A tyrosine on one loop of the target, a bacterial DUF2442 domain-containing protein, offers a binder both a ring to lean on and a hydroxyl to hydrogen-bond with. Around it lies a mix of charged and polar side chains.

Target sequence: MHQEGVSVMPTITVVRVIPRENYHLEIEFSTGEVRLFDVRPYLDKGVFRQLKDQALFERAYVACDTVCWPNDLDIAPETLYVKSVPSSSAVHEKPENYEKHS

Starting antibody Fv: VH: QVQLVQSGAEVKKPGSSVKVSCKASGYTFTDYNINWVRQAPGQGLEWMGRIDTVFDKADYNGKFKGRVTITADKSTSTAYMELSSLRSEDTAVYYCARRNTPQDGFLYWGQGTLVTVSS VL: DIVMTQTPLSLPVTPGEPASISCRSSKSVLHRNGYTYFYWYLQKPGQSPQLLIYQVSNRASGVPDRFSGSGSGTDFTLKISRVEAEDVGVYYCAQGEDYPFTFGGGTKVEIK

Every structure and binding effect here is computed, not measured. Numbering runs sequentially along each chain. Antibody residues are marked heavy or light, and unmarked ones, like that tyrosine, Y23, belong to the target. Each round changes the parent sequence, the best design so far.

Round 1 makes heavy R50S and heavy L107I. In CDR-H2, heavy R50 forms a salt bridge with E58, while heavy L107 in CDR-H3 rests on P95. Does the variant gain or lose predicted affinity?

Result: It loses predicted affinity, and the parent sequence stays. The variant cannot be placed reliably. Serine is too short to replace the bridge and carries no charge, a likely cost, though the isoleucine may contribute.

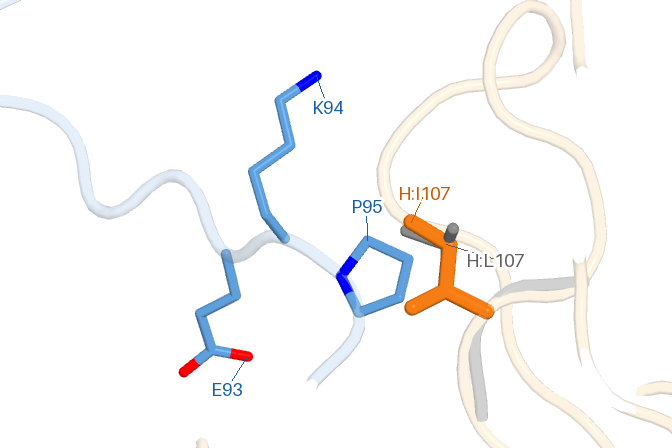
Heavy L107I overlaid on the parent pose near E93, K94 and P95, with the old side chain gray, the new one orange and target residues blue. Throughout, dashed lines are the polar contacts of just the one model drawn; the text goes by what most predictions agree on, which may be fewer bonds.

Round 2 combines heavy D52L, T53L and D104Q. Heavy D52 hydrogen-bonds to Y23 and Q54, heavy T53 does so to N22, and heavy D104 has no regular partner. Is this a predicted improvement?

Result: No, a regression, with no dependable model of the complex. Leucine side chains cannot hydrogen-bond, so CDR-H2 probably leaves these polar target groups unsatisfied.

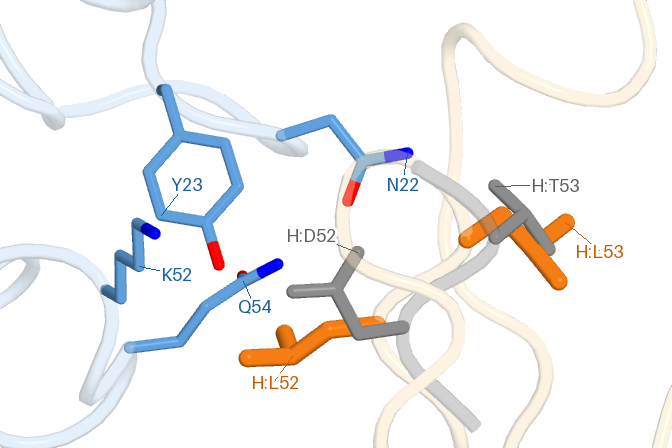
Heavy D52L and T53L overlaid on the parent pose beside N22, Y23 and Q54.

Round 3 brings heavy G26Q, N33G and Y108F. Heavy G26 grazes E93, heavy N33 in CDR-H1 hydrogen-bonds to E21 and Q54, and heavy Y108 lies against P95. Do the changes reduce predicted affinity?

Result: Yes, it seems to fall sharply, and the pose becomes uncertain. Losing the asparagine is the likeliest cause, since glycine has no amide to link the strand residue E21 with the helix residue Q54.

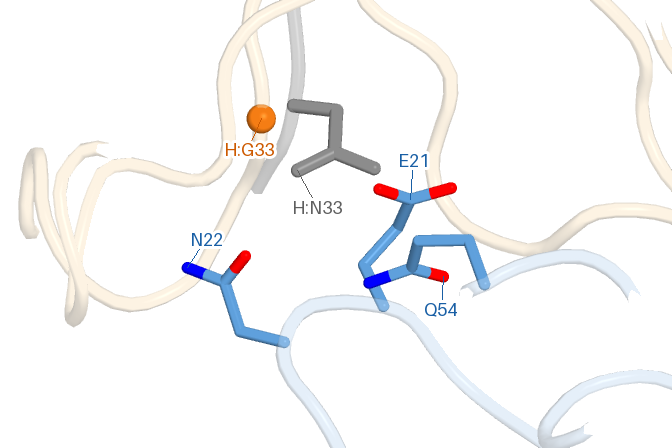
Heavy N33G with target E21, N22 and Q54.

Round 4 makes heavy V54Y and F55D in CDR-H2. The valine touches N22, Y23 and R40, and the phenylalanine nestles against Y23, L43 and K52. How is modeled recognition affected?

Result: It suffers, and no trustworthy pose emerges. A small, charged aspartate is probably a poor substitute for a ring on this largely nonpolar patch, although the two changes are not separated.

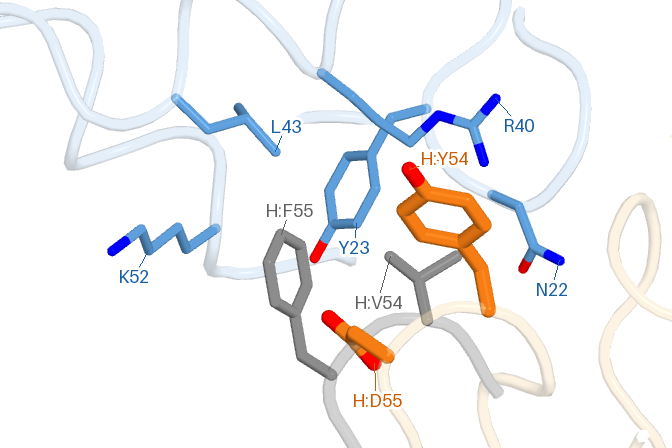
Heavy V54Y and F55D among N22, Y23, R40, L43 and K52.

Round 5 tests heavy Y27L, heavy R99P and light Y35V. Heavy Y27 brushes E93, heavy R99 in CDR-H3 bridges to E21 and E58, and light Y35 hydrogen-bonds to R16 and touches I18. Is predicted affinity gained or lost?

Result: Neither; it is about conserved, and the parent sequence stays. The leucine and valine have no lasting contacts, and the proline only skims E21. Heavy T30, D52 and T53 also lose hydrogen bonds, while heavy D31 settles against N22. The contacts do not explain this tolerance, but the salt bridges of heavy R99 appear dispensable.

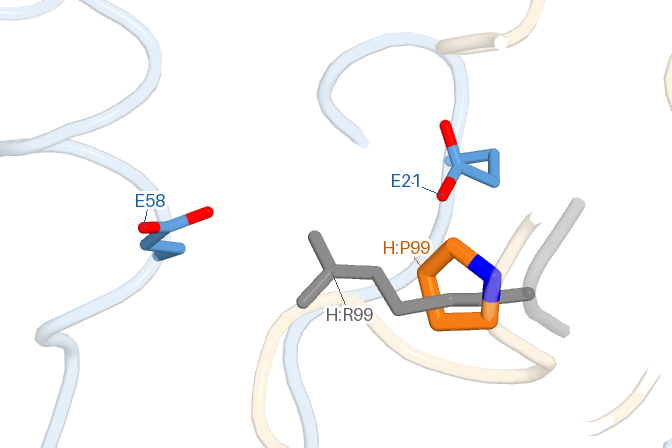
Heavy R99P with target E21 and E58.

Round 6 combines heavy Y27R, heavy V54L and light S61L. Heavy Y27 sits at the edge of E93, heavy V54 meets N22, Y23 and R40, and light S61 lightly contacts K94, P95 and Y98. Does modeled binding improve?

Result: No, it regresses badly, leaving the complex unresolved. Heavy V54 has the closest contacts of the three, so leucine's shape may suit that spot poorly, but either companion could share the blame.

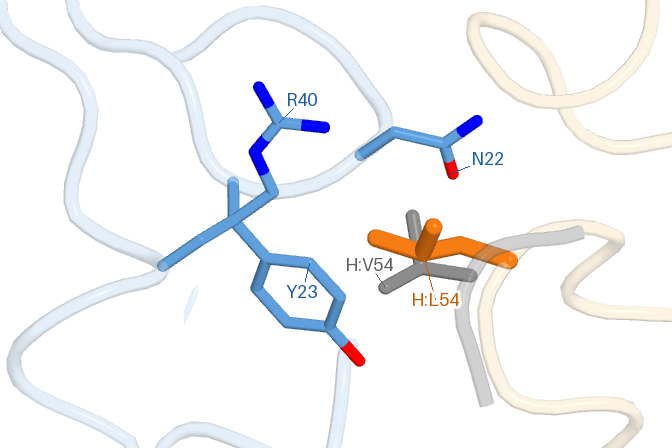
Heavy V54L beside N22, Y23 and R40.

Round 7 makes heavy V54Y, heavy R99D and light H31Y. Heavy V54 lies by Y23 and heavy R99 pairs with E21 and E58. In CDR-L1, light H31 hydrogen-bonds to the E58 backbone and leans on R59. Does predicted affinity drop?

Result: No, it seems steady, and nothing is carried forward. Heavy Y54 rests on Y23 and R40, heavy D99 makes no lasting contact, and light Y31 bonds to the R59 backbone. Some bonds to E21 and N22 go, while others appear, including a salt bridge from heavy K57 to D53. Since tyrosine can fit at heavy 54, F55D looks the likelier problem in round 4.

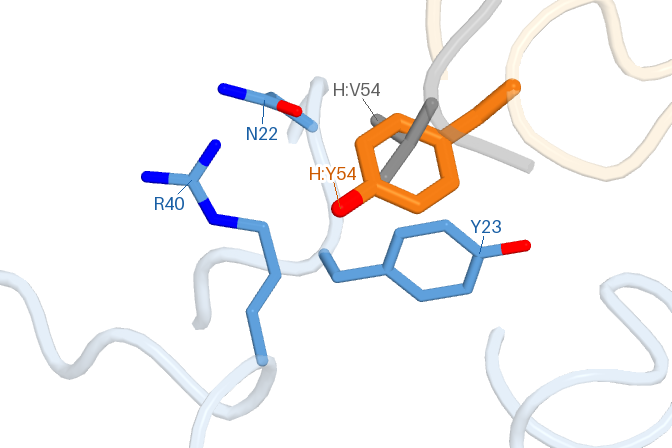
Heavy V54Y next to N22, Y23 and R40.

Round 8 tries light H31D and N33V. The histidine contacts E58 and R59, and the asparagine just reaches V17, P19 and A60. What happens to modeled recognition?

Result: It looks essentially the same, so the parent sequence stands. Light D31 forms a salt bridge with R59, light V33 meets Y61, and light Y35 gains a bond to the V17 backbone. These may simply offset the histidine's lost hydrogen bond.

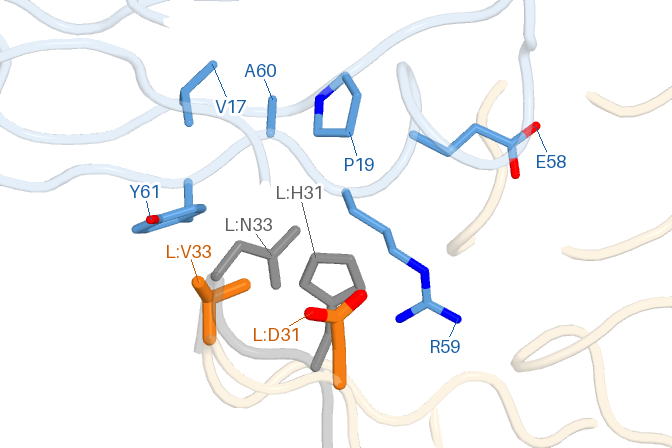
Light H31D and N33V near V17, E58, R59 and Y61.

Round 9 pairs light H31Y with light D98S. Light H31 bonds to the E58 backbone and touches R59, whereas light D98 in CDR-L3 has no regular contact. Does the variant gain or lose predicted affinity?

Result: It gains, and becomes the parent sequence. Light Y31 lies against R59 and hydrogen-bonds to its backbone, light S98 stays unengaged, and heavy D59 comes near the like-charged D53. A ring along an arginine is a plausible benefit, though the same tyrosine brought no net gain with its round 7 companions.

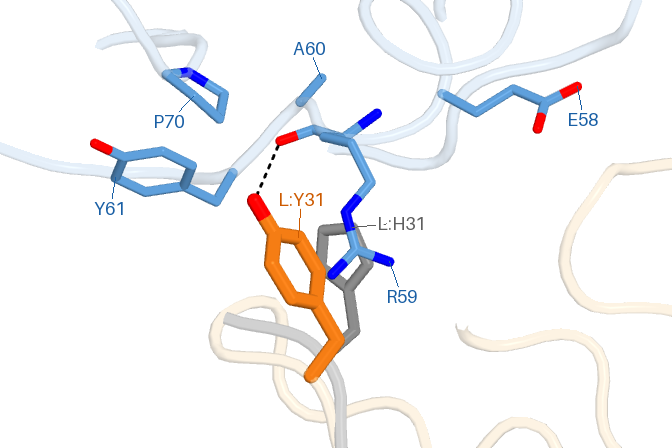
Light H31Y with E58, R59 and Y61.

Round 10 makes heavy V54L and light Y31H. The valine contacts N22 and Y23, and the tyrosine holds R59. Is this a predicted improvement?

Result: No, a large regression, without a credible pose. Undoing the tyrosine may cost something, but histidine was compatible with the starting complex. Suspicion therefore falls on heavy V54L, shared with round 6.

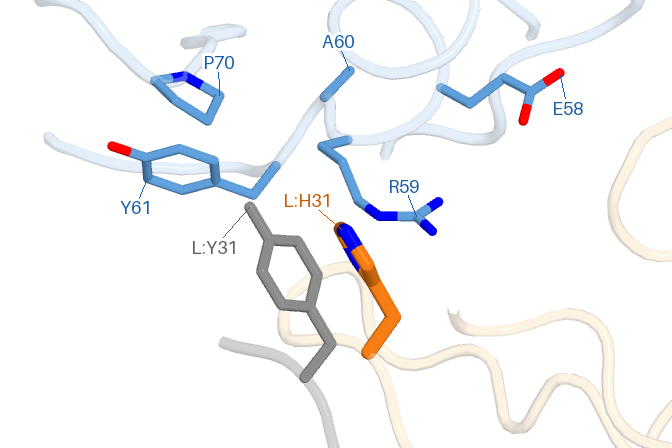
Light Y31H with E58, R59 and Y61.

Round 11 combines heavy Y32R, heavy N100E and light Y31L. Heavy Y32 covers E21, heavy N100 hydrogen-bonds to the E93 backbone, and light Y31 engages R59. Is predicted affinity reduced?

Result: Yes, it seems to decrease greatly, and the antibody's placement is unclear. Two rings disappear, and the new glutamate might be repelled by E93. Any of these could matter.

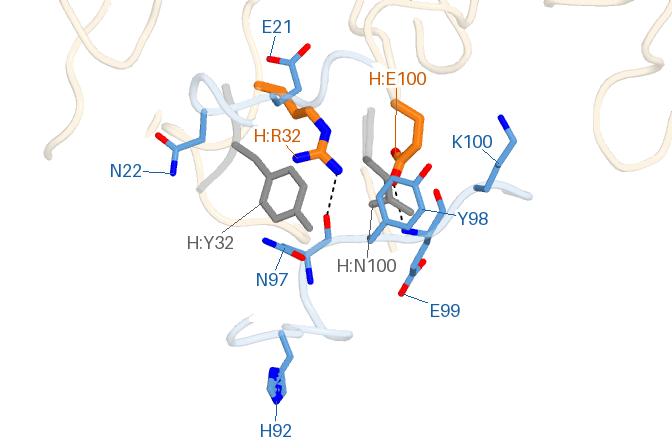
Heavy N100E and Y32R near E21, N22 and H92.

Round 12 makes heavy Y32R, light Y31G and light A60I. The tyrosines rest on E21 and R59 respectively, and light A60 in CDR-L2 touches P95. How does modeled recognition respond?

Result: It suffers heavily, again with no settled pose. Arginine might seem a natural partner for E21, yet both variants carrying it fare poorly. Both also remove light Y31, so its own effect remains unknown.

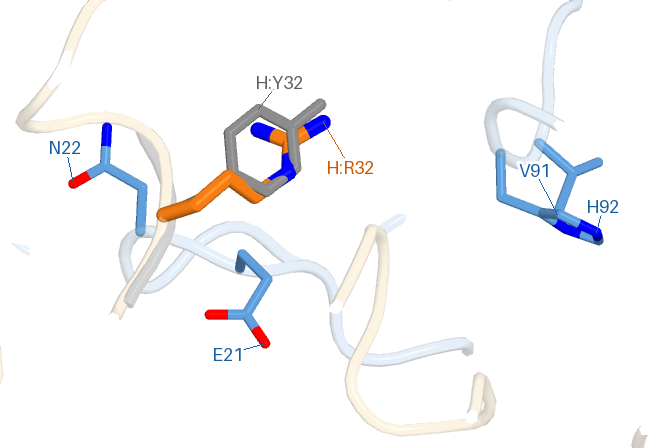
Heavy Y32R beside E21, N22, V91 and H92.

Round 13 tests heavy D31V, heavy Y108K and light Y99M. Heavy D31 bonds through its backbone to N22, and heavy Y108 grazes N97. Light Y99 in CDR-L3 lies on A55 and hydrogen-bonds to E58. Is predicted affinity gained or lost?

Result: Much is lost, and the modeled complex is unreliable. Valine could keep a backbone bond, but methionine cannot supply the hydroxyl that E58 accepts, making light Y99M a reasonable suspect.

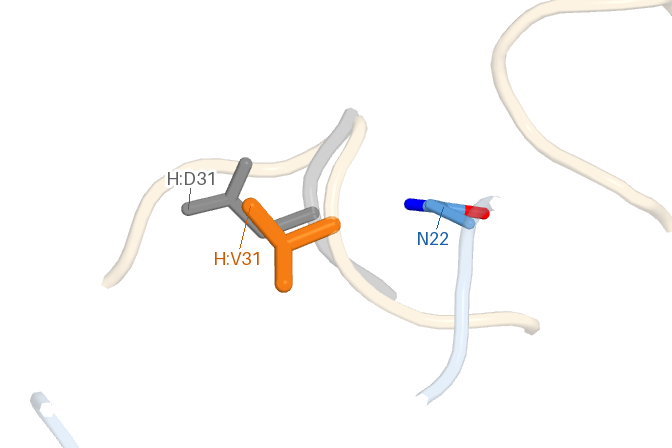
Heavy D31V overlaid on the parent pose next to N22.

Round 14 brings heavy N33H, heavy D52E and light Y31L. Heavy N33 bonds to E21 and Q54, heavy D52 to Y23 and Q54, and light Y31 to the R59 backbone. Does modeled binding improve?

Result: No, it regresses steeply, with no convincing pose. Both heavy changes stay polar but add bulk, which may upset closely spaced hydrogen bonds. The lost tyrosine clouds that inference.

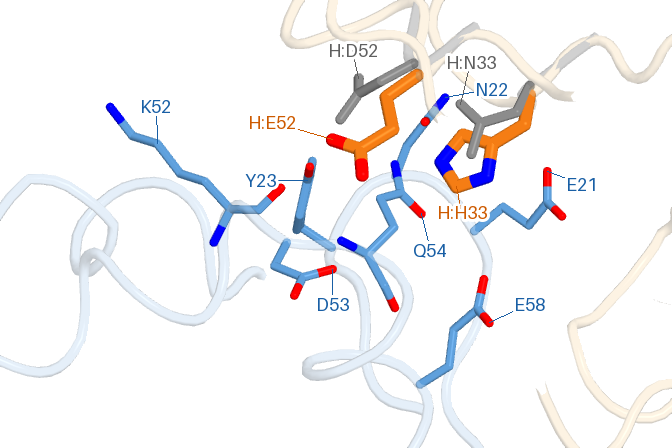
Heavy D52E and N33H overlaid on the parent pose near E21, Y23 and Q54.

Round 15 makes heavy D31E, heavy R99G and light S98D. Heavy D31 has its backbone bond to N22, heavy R99 bridges to E21 and E58, and light S98 has no regular partner. Do the changes reduce predicted affinity?

Result: No, it seems to increase, and this becomes the parent sequence. Heavy E31 lies against N22, heavy G99 hardly reaches E21, and the restored light D98 stays unengaged. Heavy K57 gains a salt bridge to D53, while heavy T30 and V54 loosen from N22. Removing the arginine may let the loops settle differently, but no single change can be credited.

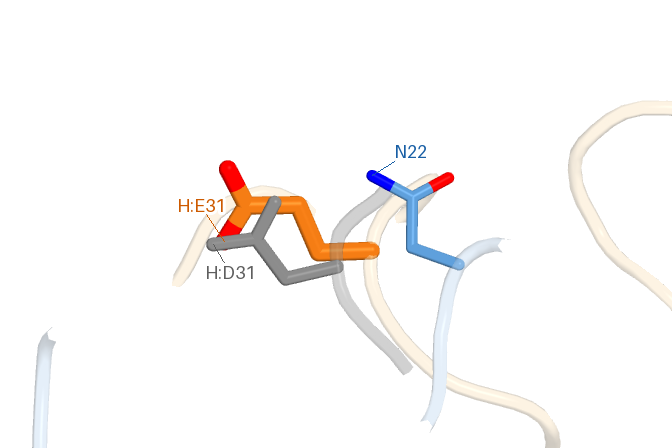
Heavy D31E with target N22.

Round 16 combines heavy V54I, F55Y and G99D. Heavy V54 now only brushes N22, heavy F55 sits on Y23, L43 and K52, and heavy G99 skims E21. What is the effect on modeled recognition?

Result: It suffers greatly, and the pose moves. Heavy I54 touches Y23, heavy Y55 keeps the phenylalanine's partners, and heavy D99 finds none. The contacts alone do not explain the drop. Aspartate might be repelled by E21 and E58, yet it was tolerated in round 7.

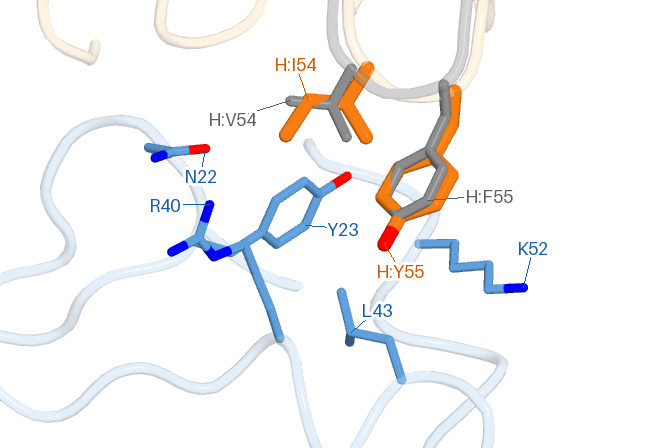
Heavy F55Y and V54I among Y23, R40, L43 and K52.

Round 17 makes heavy D104A, light Y54E and light R59K. Heavy D104 in CDR-H3 now forms a salt bridge with R20. Neither light Y54, in the framework, nor light R59, in CDR-L2, contacts the target consistently. Does the variant gain or lose predicted affinity?

Result: It gains, and becomes the parent sequence. None of the new side chains holds the target, and heavy D52 stops leaning on Q54. Heavy D59 no longer sits close to D53, so relief of repulsion may help, but the cause looks indirect and is uncertain.

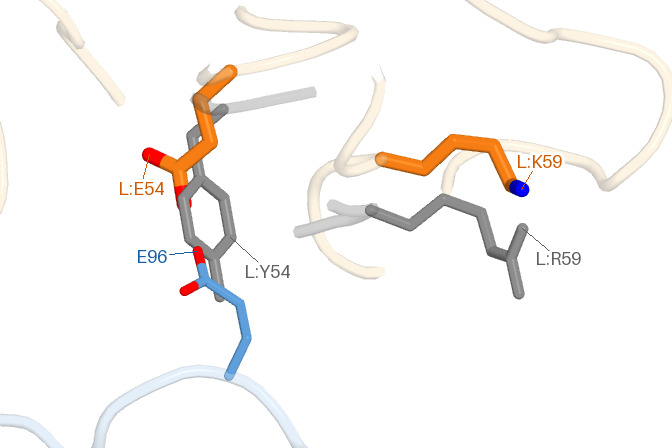
Light Y54E and R59K with target E96.

Round 18 tests heavy R50Y, light N58Y and light K59R. Heavy R50 hydrogen-bonds to Q54 and bridges to E58, while the two light residues have no regular contacts. Is this a predicted improvement?

Result: No, a large regression, with the pose in doubt. As in round 1, removing heavy R50 accompanies a decline, suggesting that its reach and positive charge matter.

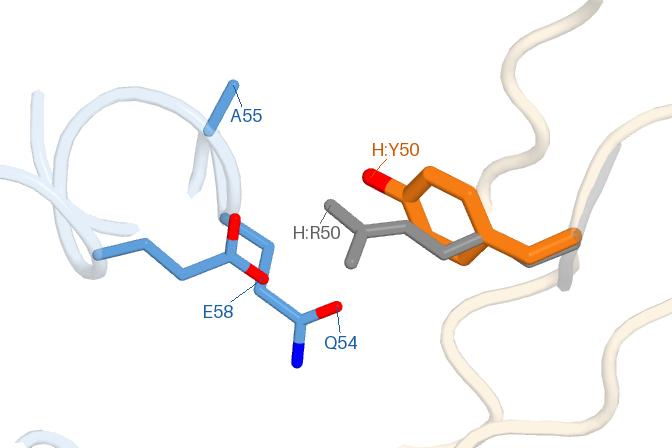
Heavy R50Y overlaid on the parent pose beside Q54, A55 and E58.

The best design comes from round 17. It carries heavy D31E, R99G and D104A with light H31Y, Y54E and R59K, has a confidently modeled interface, and is predicted to bind far better than the start.

Final sequence: VH: QVQLVQSGAEVKKPGSSVKVSCKASGYTFTEYNINWVRQAPGQGLEWMGRIDTVFDKADYNGKFKGRVTITADKSTSTAYMELSSLRSEDTAVYYCARGNTPQAGFLYWGQGTLVTVSS VL: DIVMTQTPLSLPVTPGEPASISCRSSKSVLYRNGYTYFYWYLQKPGQSPQLLIEQVSNKASGVPDRFSGSGSGTDFTLKISRVEAEDVGVYYCAQGEDYPFTFGGGTKVEIK

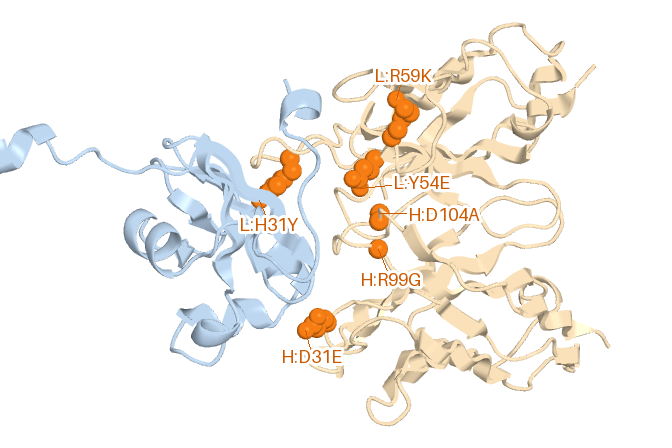
The final complex, with the target pale blue, the binder pale orange and side chains that differ from the start as orange spheres.

What, then, does this target want? Because changes came in groups, each preference is an inference. The predictions favor a compact polar network, with asparagine at heavy 33 for E21 and Q54, aspartate at heavy 52 for Y23, and arginine at heavy 50 for Q54 and E58. Around it they favor rings: phenylalanine at heavy 55 on Y23, L43 and K52, and tyrosines at heavy 32 on E21, light 31 on R59, and light 99 on A55 and E58. Light E97 adds a salt bridge to R59, and heavy E31 holds N22.

Not every salt bridge appears necessary, since the best design has small residues at heavy 99 and 104. The predictions argue against stripping or enlarging the polar network, putting charge at heavy 55, or replacing light Y31 with leucine or glycine. At heavy 54, valine is favored and tyrosine can be tolerated, while leucine and isoleucine appear only in designs predicted to bind far worse.